Side chains at the interface of a minibinder and a response regulator receiver domain

The starting design is a 69-residue minibinder that lays two helices against its target, a response regulator receiver domain-containing protein from Sphingobacterium. All structures and binding changes here come from computational modelling, not measurement.

Target: MRNYPIKLAFTDDSIFQQNMIQLLIERDTVFDLFFICGDGLDLIKRLEFEDELPEVCIIDFHMPNMGGVAAASEISARFPSIKLFGYTATTDFCEIKEFKRNGGVHVFPKTNPTSMLEKINSWTYNDDLCQV

Starting design: MTLKEKIVAAIRNLGRDAMKALREGFDELARAFEDGDKKRVKAARNAIASVIDAVNNLLTFVEEEAEKL

Backbone model:
């Protein structure tokens, strides 16, 4: 059983979404919110700068400069240890398929972030069991 | 700030800030539709939906936290 929080990075250009994820994560001790970015380019620059990497990245699809679908390709190639999850309002199944093809683990709708966080926690727990 | 103080701040800013974001989103959606620009229509729809989802999620979160009072 894990006895330390999951280090998480969150990327979304919406201040509403950024504030909502902060409230949700502060409510419990499952996740440690490592940093927040406003677009995919900032996320990649931040990952290049940091001495350690987040275990999990949650990323929006539609952002200025670089969206989550494009960012997934670069992140999966350069930072393969990161589990990248999509978090989107899109109904475009092609975008969802492309994100997964680009190395994204899974895509969650923005309608239930509590369920998303629970499933990500379960995903990391199962992965830890398989890796050990 | 405490979690309670952050929640109160989020509630107080919700109507004004969300209303502005939705107004801007619907204006862009209308312009994109008038221009026949399918990409901008999709982007505007997604931006609007994201704000609506965040608002609904905050309302749900507030109700859940209120039950702890």
């Amino acid at each position: 059983m894990r006895n330390y929080p999951i280090k998480l990075a969150f990327t979304d250009d919406s201040i509403f979404q950024q504030n909502m994820i902060q409230l949700l994560i502060e409510r419990d001790t499952v996740f440690d919110l490592f940093f927040i970015c406003g677009d995919g380019l900032d996320l990649i620059k931040r990952l290049e700068f940091e001495d350690e990497l987040p275990e999990v990245c949650i990323i929006d699809f539609h952002m200025p400069n670089m969206g989550g679908v494009a960012a997934a390709s670069e992140i999966s190639a350069r930072f393969p240890s990161i589990k990248l999850f999509g978090y989107t309002a899109t109904t475009d199944f092609c975008e969802i398929k492309e994100f997964k093809r680009n190395g994204g683990v899974h895509v969650f709708p923005k309608t239930n972030p509590t369920s998303m966080l629970e499933k990500i926690n379960s995903w990391t727990y199962n992965d830890d069991l398989c890796q050990v | 700030m405490t979690l309670k103080e952050k929640i109160v701040a989020a509630i107080r800013n919700l109507g004004r800030d969300a209303m502005k974001a939705l107004r801007e989103g619907f204006d862009e959606l209308a312009r994109a539709f008038e221009d026949g620009d399918k990409k901008r229509v999709k982007a505007a729809r997604n931006a609007i939906a994201s704000v609506i989802d965040a608002v609904n999620n905050l309302l749900t979160f507030v109700e859940e936290e209120a039950e702890k009072l």

Helix 2 of the binder supplies most of the interface. It runs from the target's loops around His62, Thr90 and Asp92, past Gln17 and Lys110, to a helical surface bearing Met20, Leu23, Leu24 and Arg27. Helix 1 lies alongside, meeting target Phe16, Leu23 and Glu26. Each round makes one edit to the reference, meaning the best design so far, which is initially the starting design.

Round 1. The binder takes alanine in place of Glu64, a helix 2 residue that forms a salt bridge with target Arg27. After this edit, it is predicted to lose affinity relative to the reference. Ala64 makes no lasting contact with the target, so the missing charge pair is the likely cost.

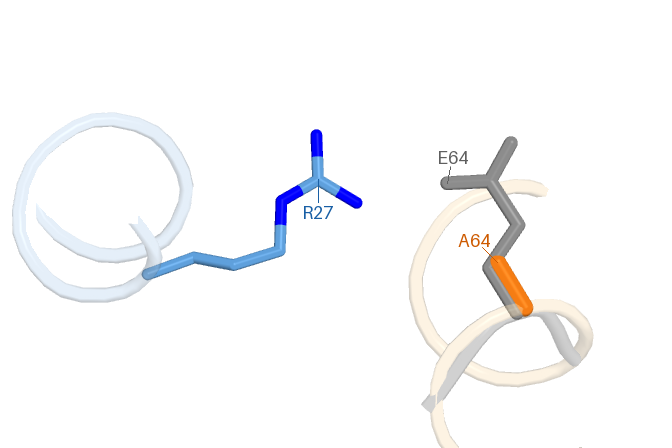
Alanine in place of Glu64 near target Arg27, with the old side chain gray, the new one orange and the target's residues blue. Throughout, dashed lines are the polar contacts of just the one model drawn; some don't hold up in repeat predictions, and the text doesn't count them.

Round 2. The edit is tyrosine in place of Leu58, which rests against target Met20 from helix 2. The modelled outcome is a binder likely looser than the reference. Tyr58 contacts target Phe16, Met20 and Leu23 and hydrogen-bonds to the backbone of Phe16 and Met20, while binder Leu14 reaches Phe16. Despite these additions, a large ring with a polar tip may fit this nonpolar spot less well than leucine.

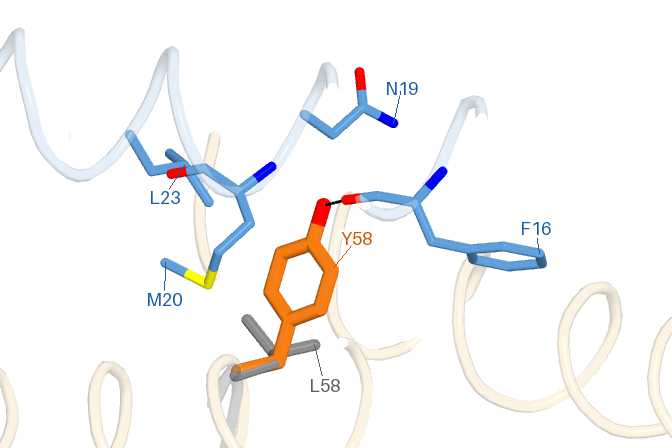
Tyrosine in place of Leu58, with target Phe16, Asn19, Met20 and Leu23.

Round 3. This round puts tyrosine in place of Glu64, the salt-bridge partner of target Arg27. The variant's predicted affinity for the target decreases. Tyr64 only grazes Arg27, and binder Leu3 gains contact with target Glu26. Neither appears to make up for the lost negative charge.

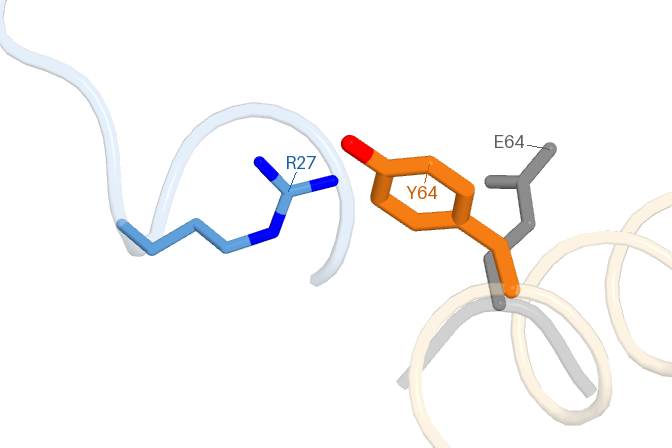
Tyrosine in place of Glu64, beside target Arg27.

Round 4. Helix 2 receives alanine in place of Glu63, which has no stable contact with the target. The prediction is that this reduces binding. Ala63 also stays clear of the target, but binder Arg45 loses its hydrogen bond to the backbone of target Ala89. The effect seems indirect, and the local contacts do not explain it.

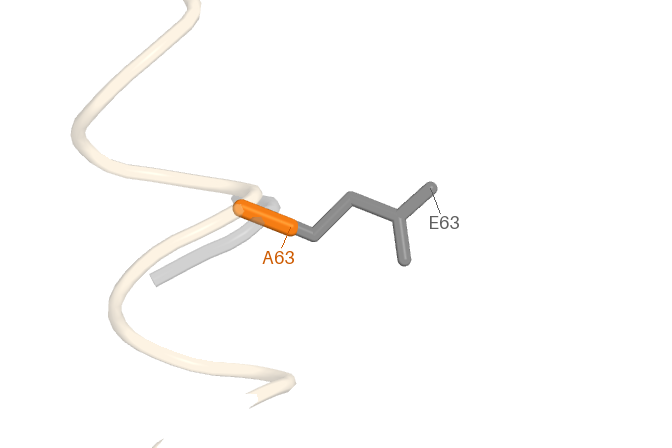
Alanine in place of Glu63, with no target residue near enough to draw.

Round 5. The binder takes valine in place of Asp17, a helix 1 residue lying against target Phe16. Computed affinity following this edit decreases relative to the reference. Val17 has no steady hold on the target. Binder Ala21 leaves Phe16 as binder Leu14 and Val55 meet it, and Leu14 also reaches target Asn19. This rearrangement may suit the target's ring less well.

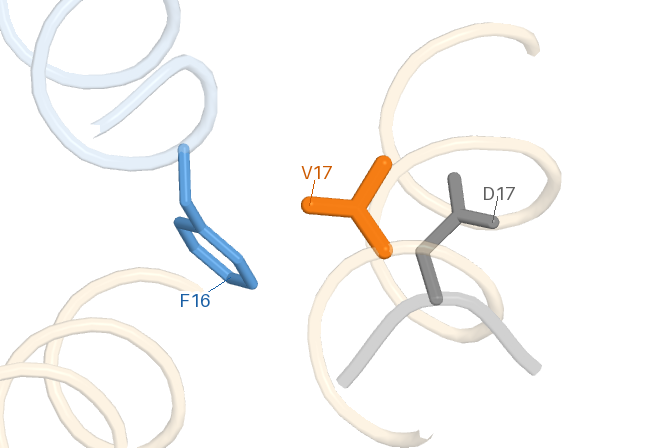
Valine in place of Asp17, beside target Phe16.

Round 6. The edit is methionine in place of Ile7, which just brushes target Leu23 from helix 1. Following it, the modelled complex shows severely impaired binding. The binder can no longer be placed reliably on the target. So light a contact hardly explains this, though the branched isoleucine may support the binder's own fold.

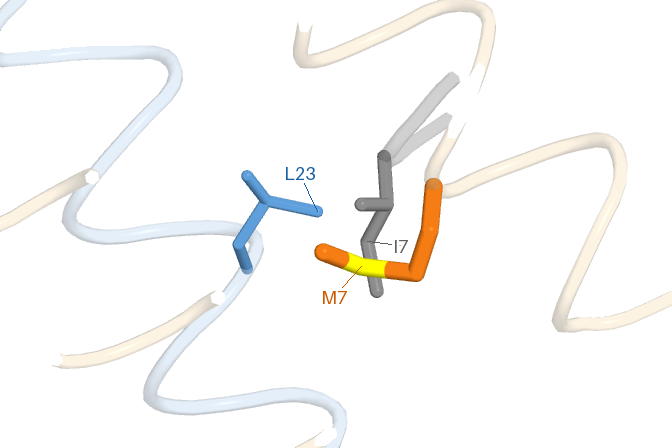
Methionine in place of Ile7, near target Leu23.

Round 7. Helix 2 receives glutamine in place of Glu65, which also pairs with target Arg27. After this edit, the binder is expected to show a large loss in affinity. Gln65 makes no persistent contact, and binder Phe61 and Glu64 lose Arg27 too. Glutamine keeps the size but removes the charge, which suggests that this charge holds the arginine where its other partners can reach it.

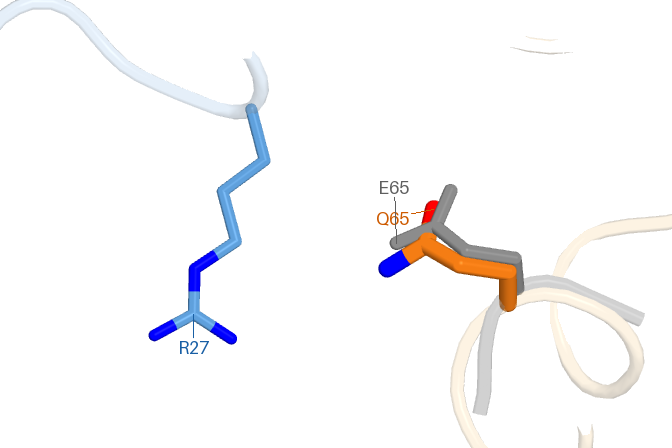
Glutamine in place of Glu65, beside target Arg27.

Round 8. This round puts tryptophan in place of Ser50, a helix 2 residue that hydrogen-bonds to target Gln17 and Lys110. The predicted outcome is a binder far looser than the reference. No dependable bound arrangement emerges. The bulky indole probably cannot fit the polar space that serine occupies.

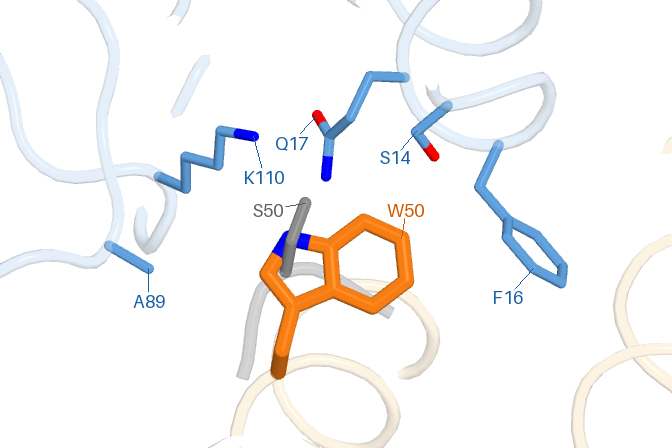
Tryptophan in place of Ser50, among target Ser14, Phe16, Gln17, Ala89 and Lys110.

Round 9. The binder takes leucine in place of Ala54, which touches target Phe16 from helix 2. The variant's computed affinity decreases. Leu54 reaches target Phe16, Gln17 and Met20, but binder Ala21 loses Phe16 and binder Asn46 loses its hydrogen bond and packing with target His62. The larger side chain may prop the surfaces apart.

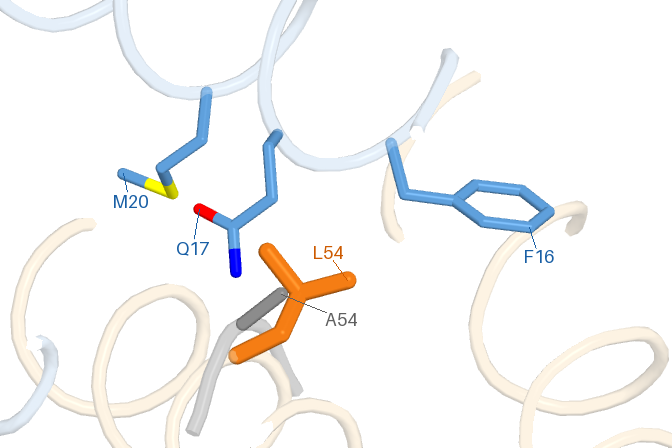
Leucine in place of Ala54, with target Phe16, Gln17 and Met20.

Round 10. The edit is arginine in place of Glu64, reversing the charge that pairs with target Arg27. The prediction is that this sharply reduces binding. Arg64 hydrogen-bonds to target Thr114 instead, and binder Asn46 no longer nestles against target His62. Alanine and tyrosine merely remove the salt bridge, whereas arginine also brings a positive charge to the region of Arg27, which may explain its greater cost.

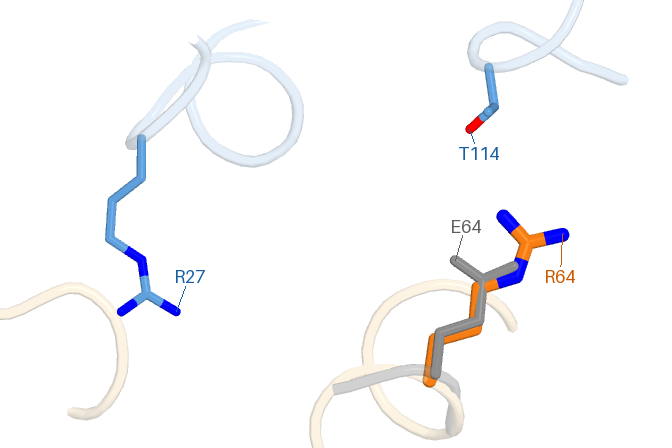
Arginine in place of Glu64, with target Arg27 and Thr114.

Round 11. Helix 2 receives aspartate in place of Ser50, the hydrogen-bond partner of target Gln17 and Lys110. Predicted affinity, compared with the reference, decreases. Asp50 keeps the bonds to Gln17 and forms a salt bridge with Lys110, but it sits close to target Asp12 and Asp60. Repulsion from these acids plausibly outweighs the new attraction.

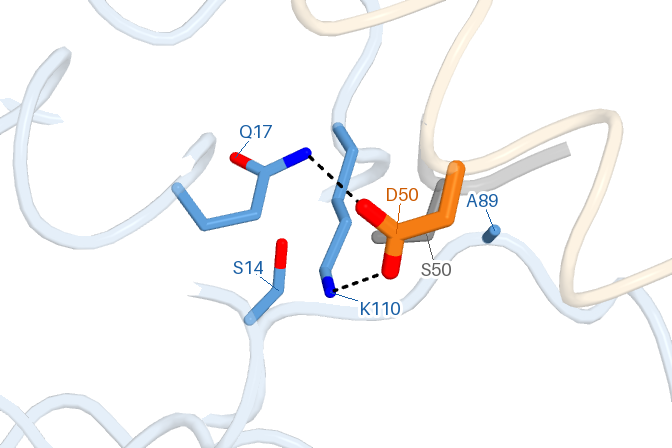
Aspartate in place of Ser50, among target Ser14, Gln17, Ala89 and Lys110.

Round 12. This round puts histidine in place of Phe61, whose ring extends from helix 2 onto target Met20, Leu23, Leu24 and Arg27. Following the edit, the complex shows greatly impaired binding in the model. The variant finds no convincing position on the target. A smaller, more polar ring is probably a poor cover for this largely hydrophobic patch.

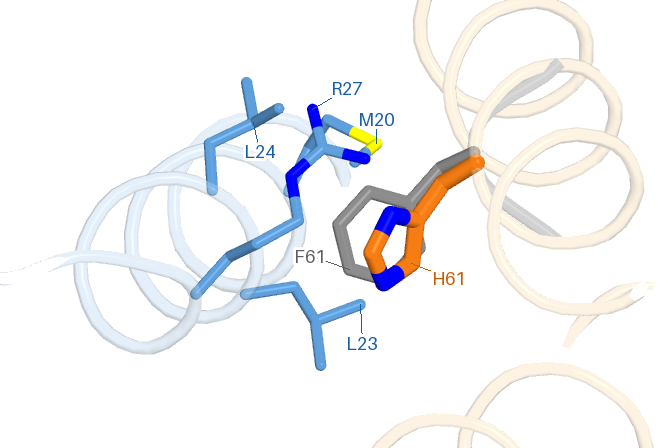
Histidine in place of Phe61, laid onto the reference's pose, with target Met20, Leu23, Leu24 and Arg27.

Round 13. The binder takes tryptophan in place of Arg45, which hydrogen-bonds from helix 2 to the backbone of target Ala89. After this edit, a loss in affinity is predicted. Trp45 only skims target Thr90, and binder Leu58 loses contact with target Met20. The rigid ring apparently cannot stand in for a long, flexible donor at this loop.

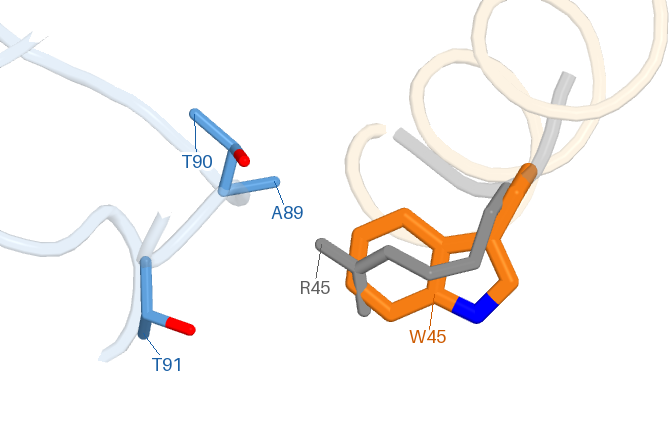
Tryptophan in place of Arg45, near target Ala89, Thr90 and Thr91.

Round 14. The edit is phenylalanine in place of Leu14, a helix 1 residue with no consistent target contact. The modelled outcome is a binder likely tighter than the reference. Phe14 lies against target Phe16 and Asn19, and its larger ring probably spans a gap that leucine leaves. Elsewhere, binder Ala54 gains contact with target Gln17, and binder Leu3 replaces Lys6 in packing against target Glu26. This variant becomes the reference.

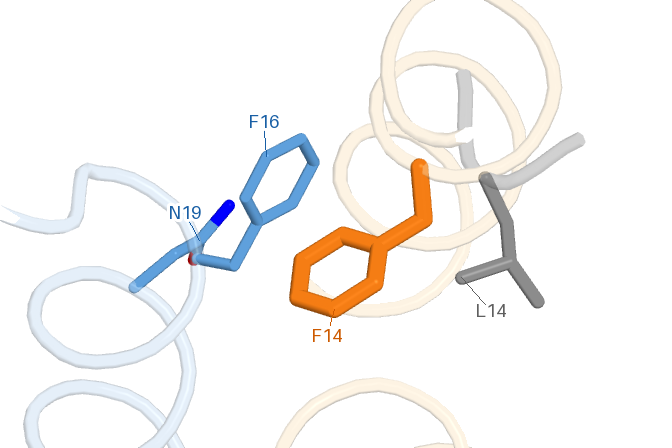
Phenylalanine in place of Leu14, with target Phe16 and Asn19.

Round 15. With Phe14 carried forward, helix 1 receives alanine in place of Asp17, which contacts target Phe16. The variant's predicted affinity decreases steeply. Ala17 still touches Phe16, although binder Ala54 loses target Gln17. Valine and alanine both fall short of aspartate here, but the contacts do not account for so large a loss.

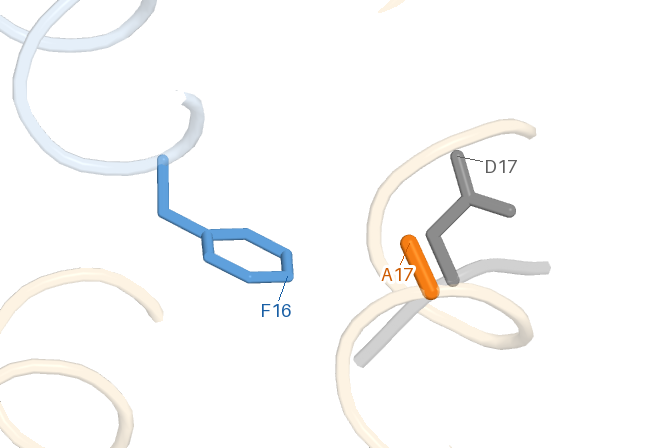
Alanine in place of Asp17, beside target Phe16.

Round 16. This round puts glutamate in place of Ser50, which hydrogen-bonds to target Gln17 and Lys110 and also leans on that lysine. The prediction is that this greatly reduces binding. Glu50 touches target Ala89 and pairs with Lys110, but gives up Gln17 and approaches target Asp60. Binder Lys42 loses target His62 and Asp92, and binder Phe14 loses target Asn19. Repulsion probably contributes, as with aspartate, and the extra length may displace the other contacts.

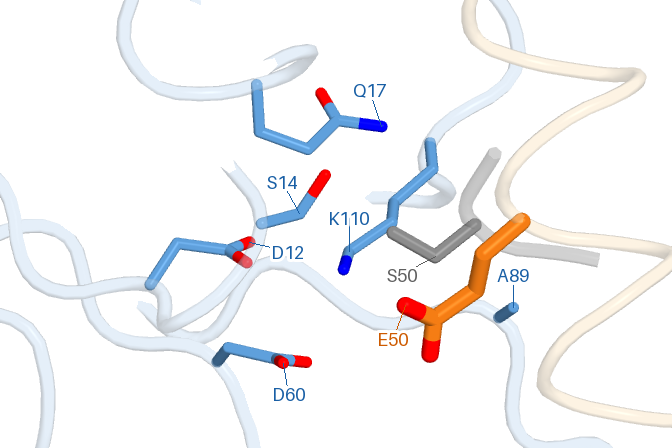
Glutamate in place of Ser50, among target Asp12, Ser14, Gln17, Asp60, Ala89 and Lys110.

Round 17. The binder takes leucine in place of Asn13, a helix 1 residue that makes no sustained contact with the target. Computed affinity following this edit increases over the reference. Leu13 only lightly touches target Ile15, Phe16 and Asn19. A nonpolar side chain may suit this partly hydrophobic rim, or leucine may steady the helix, but such faint contacts leave the cause open. The edit joins Phe14 in the new reference.

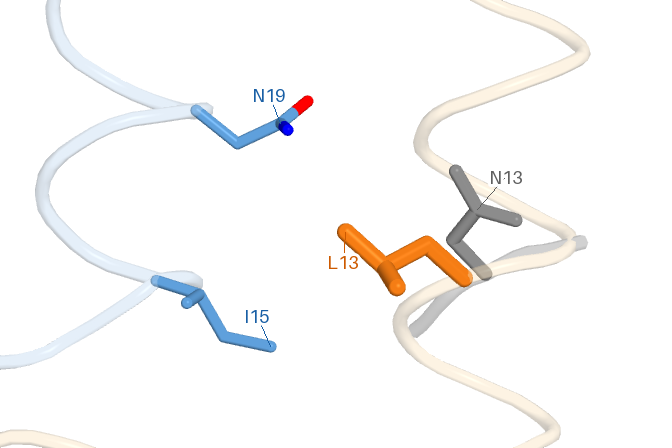
Leucine in place of Asn13, near target Ile15 and Asn19.

Round 18. The edit is valine in place of Leu58, which sits against target Met20. Following it, the predicted complex shows badly impaired binding. No trustworthy placement of the binder is found. Valine is shorter and less favorable in a helix, so it may both miss Met20 and unsettle helix 2.

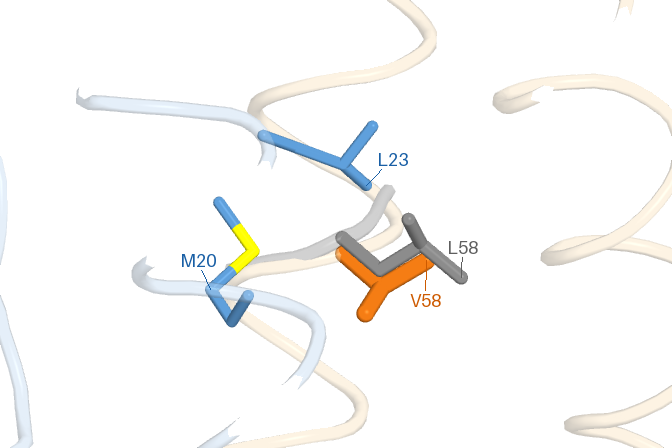
Valine in place of Leu58, with target Met20 and Leu23.

The best design overall is that of round 17, with leucine in place of Asn13 and phenylalanine in place of Leu14. It is predicted to bind far better than the starting design, and its interface is modelled with confidence.

Final design: MTLKEKIVAAIRLFGRDAMKALREGFDELARAFEDGDKKRVKAARNAIASVIDAVNNLLTFVEEEAEKL

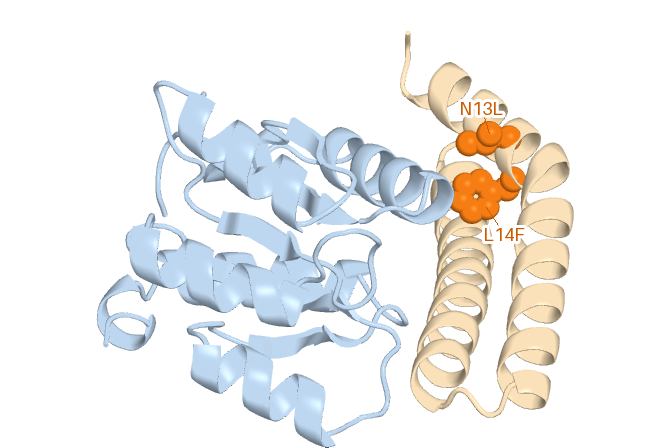
The final complex, with the target pale blue, the binder pale orange and the binder's Leu13 and Phe14 side chains as orange spheres.

The predictions favor a binder that covers the target's hydrophobic helical face with closely fitted side chains. Around target Phe16, that means an aromatic residue at binder position 14, leucine at 13, aspartate retained at 17 and a small alanine at 54. Toward target Met20 and Leu23, it means Phe61, Leu58 and Ile7 in the binder. Both the larger and the smaller replacement at 58 fare worse, as does a polar ring at 61.

At the polar sites, the predictions favor binder glutamates at 64 and 65 facing target Arg27, Arg45 donating to the backbone of target Ala89, and a small, neutral serine at 50 between target Gln17 and Lys110. They argue against bulk or negative charge at 50, and against removing or reversing the charges facing Arg27. They also discourage judging an edit by its contacts alone: the binder's Tyr58 and Leu54 touch more of the target yet lower predicted affinity, while its Glu63 has no steady contact and is still preferred to alanine.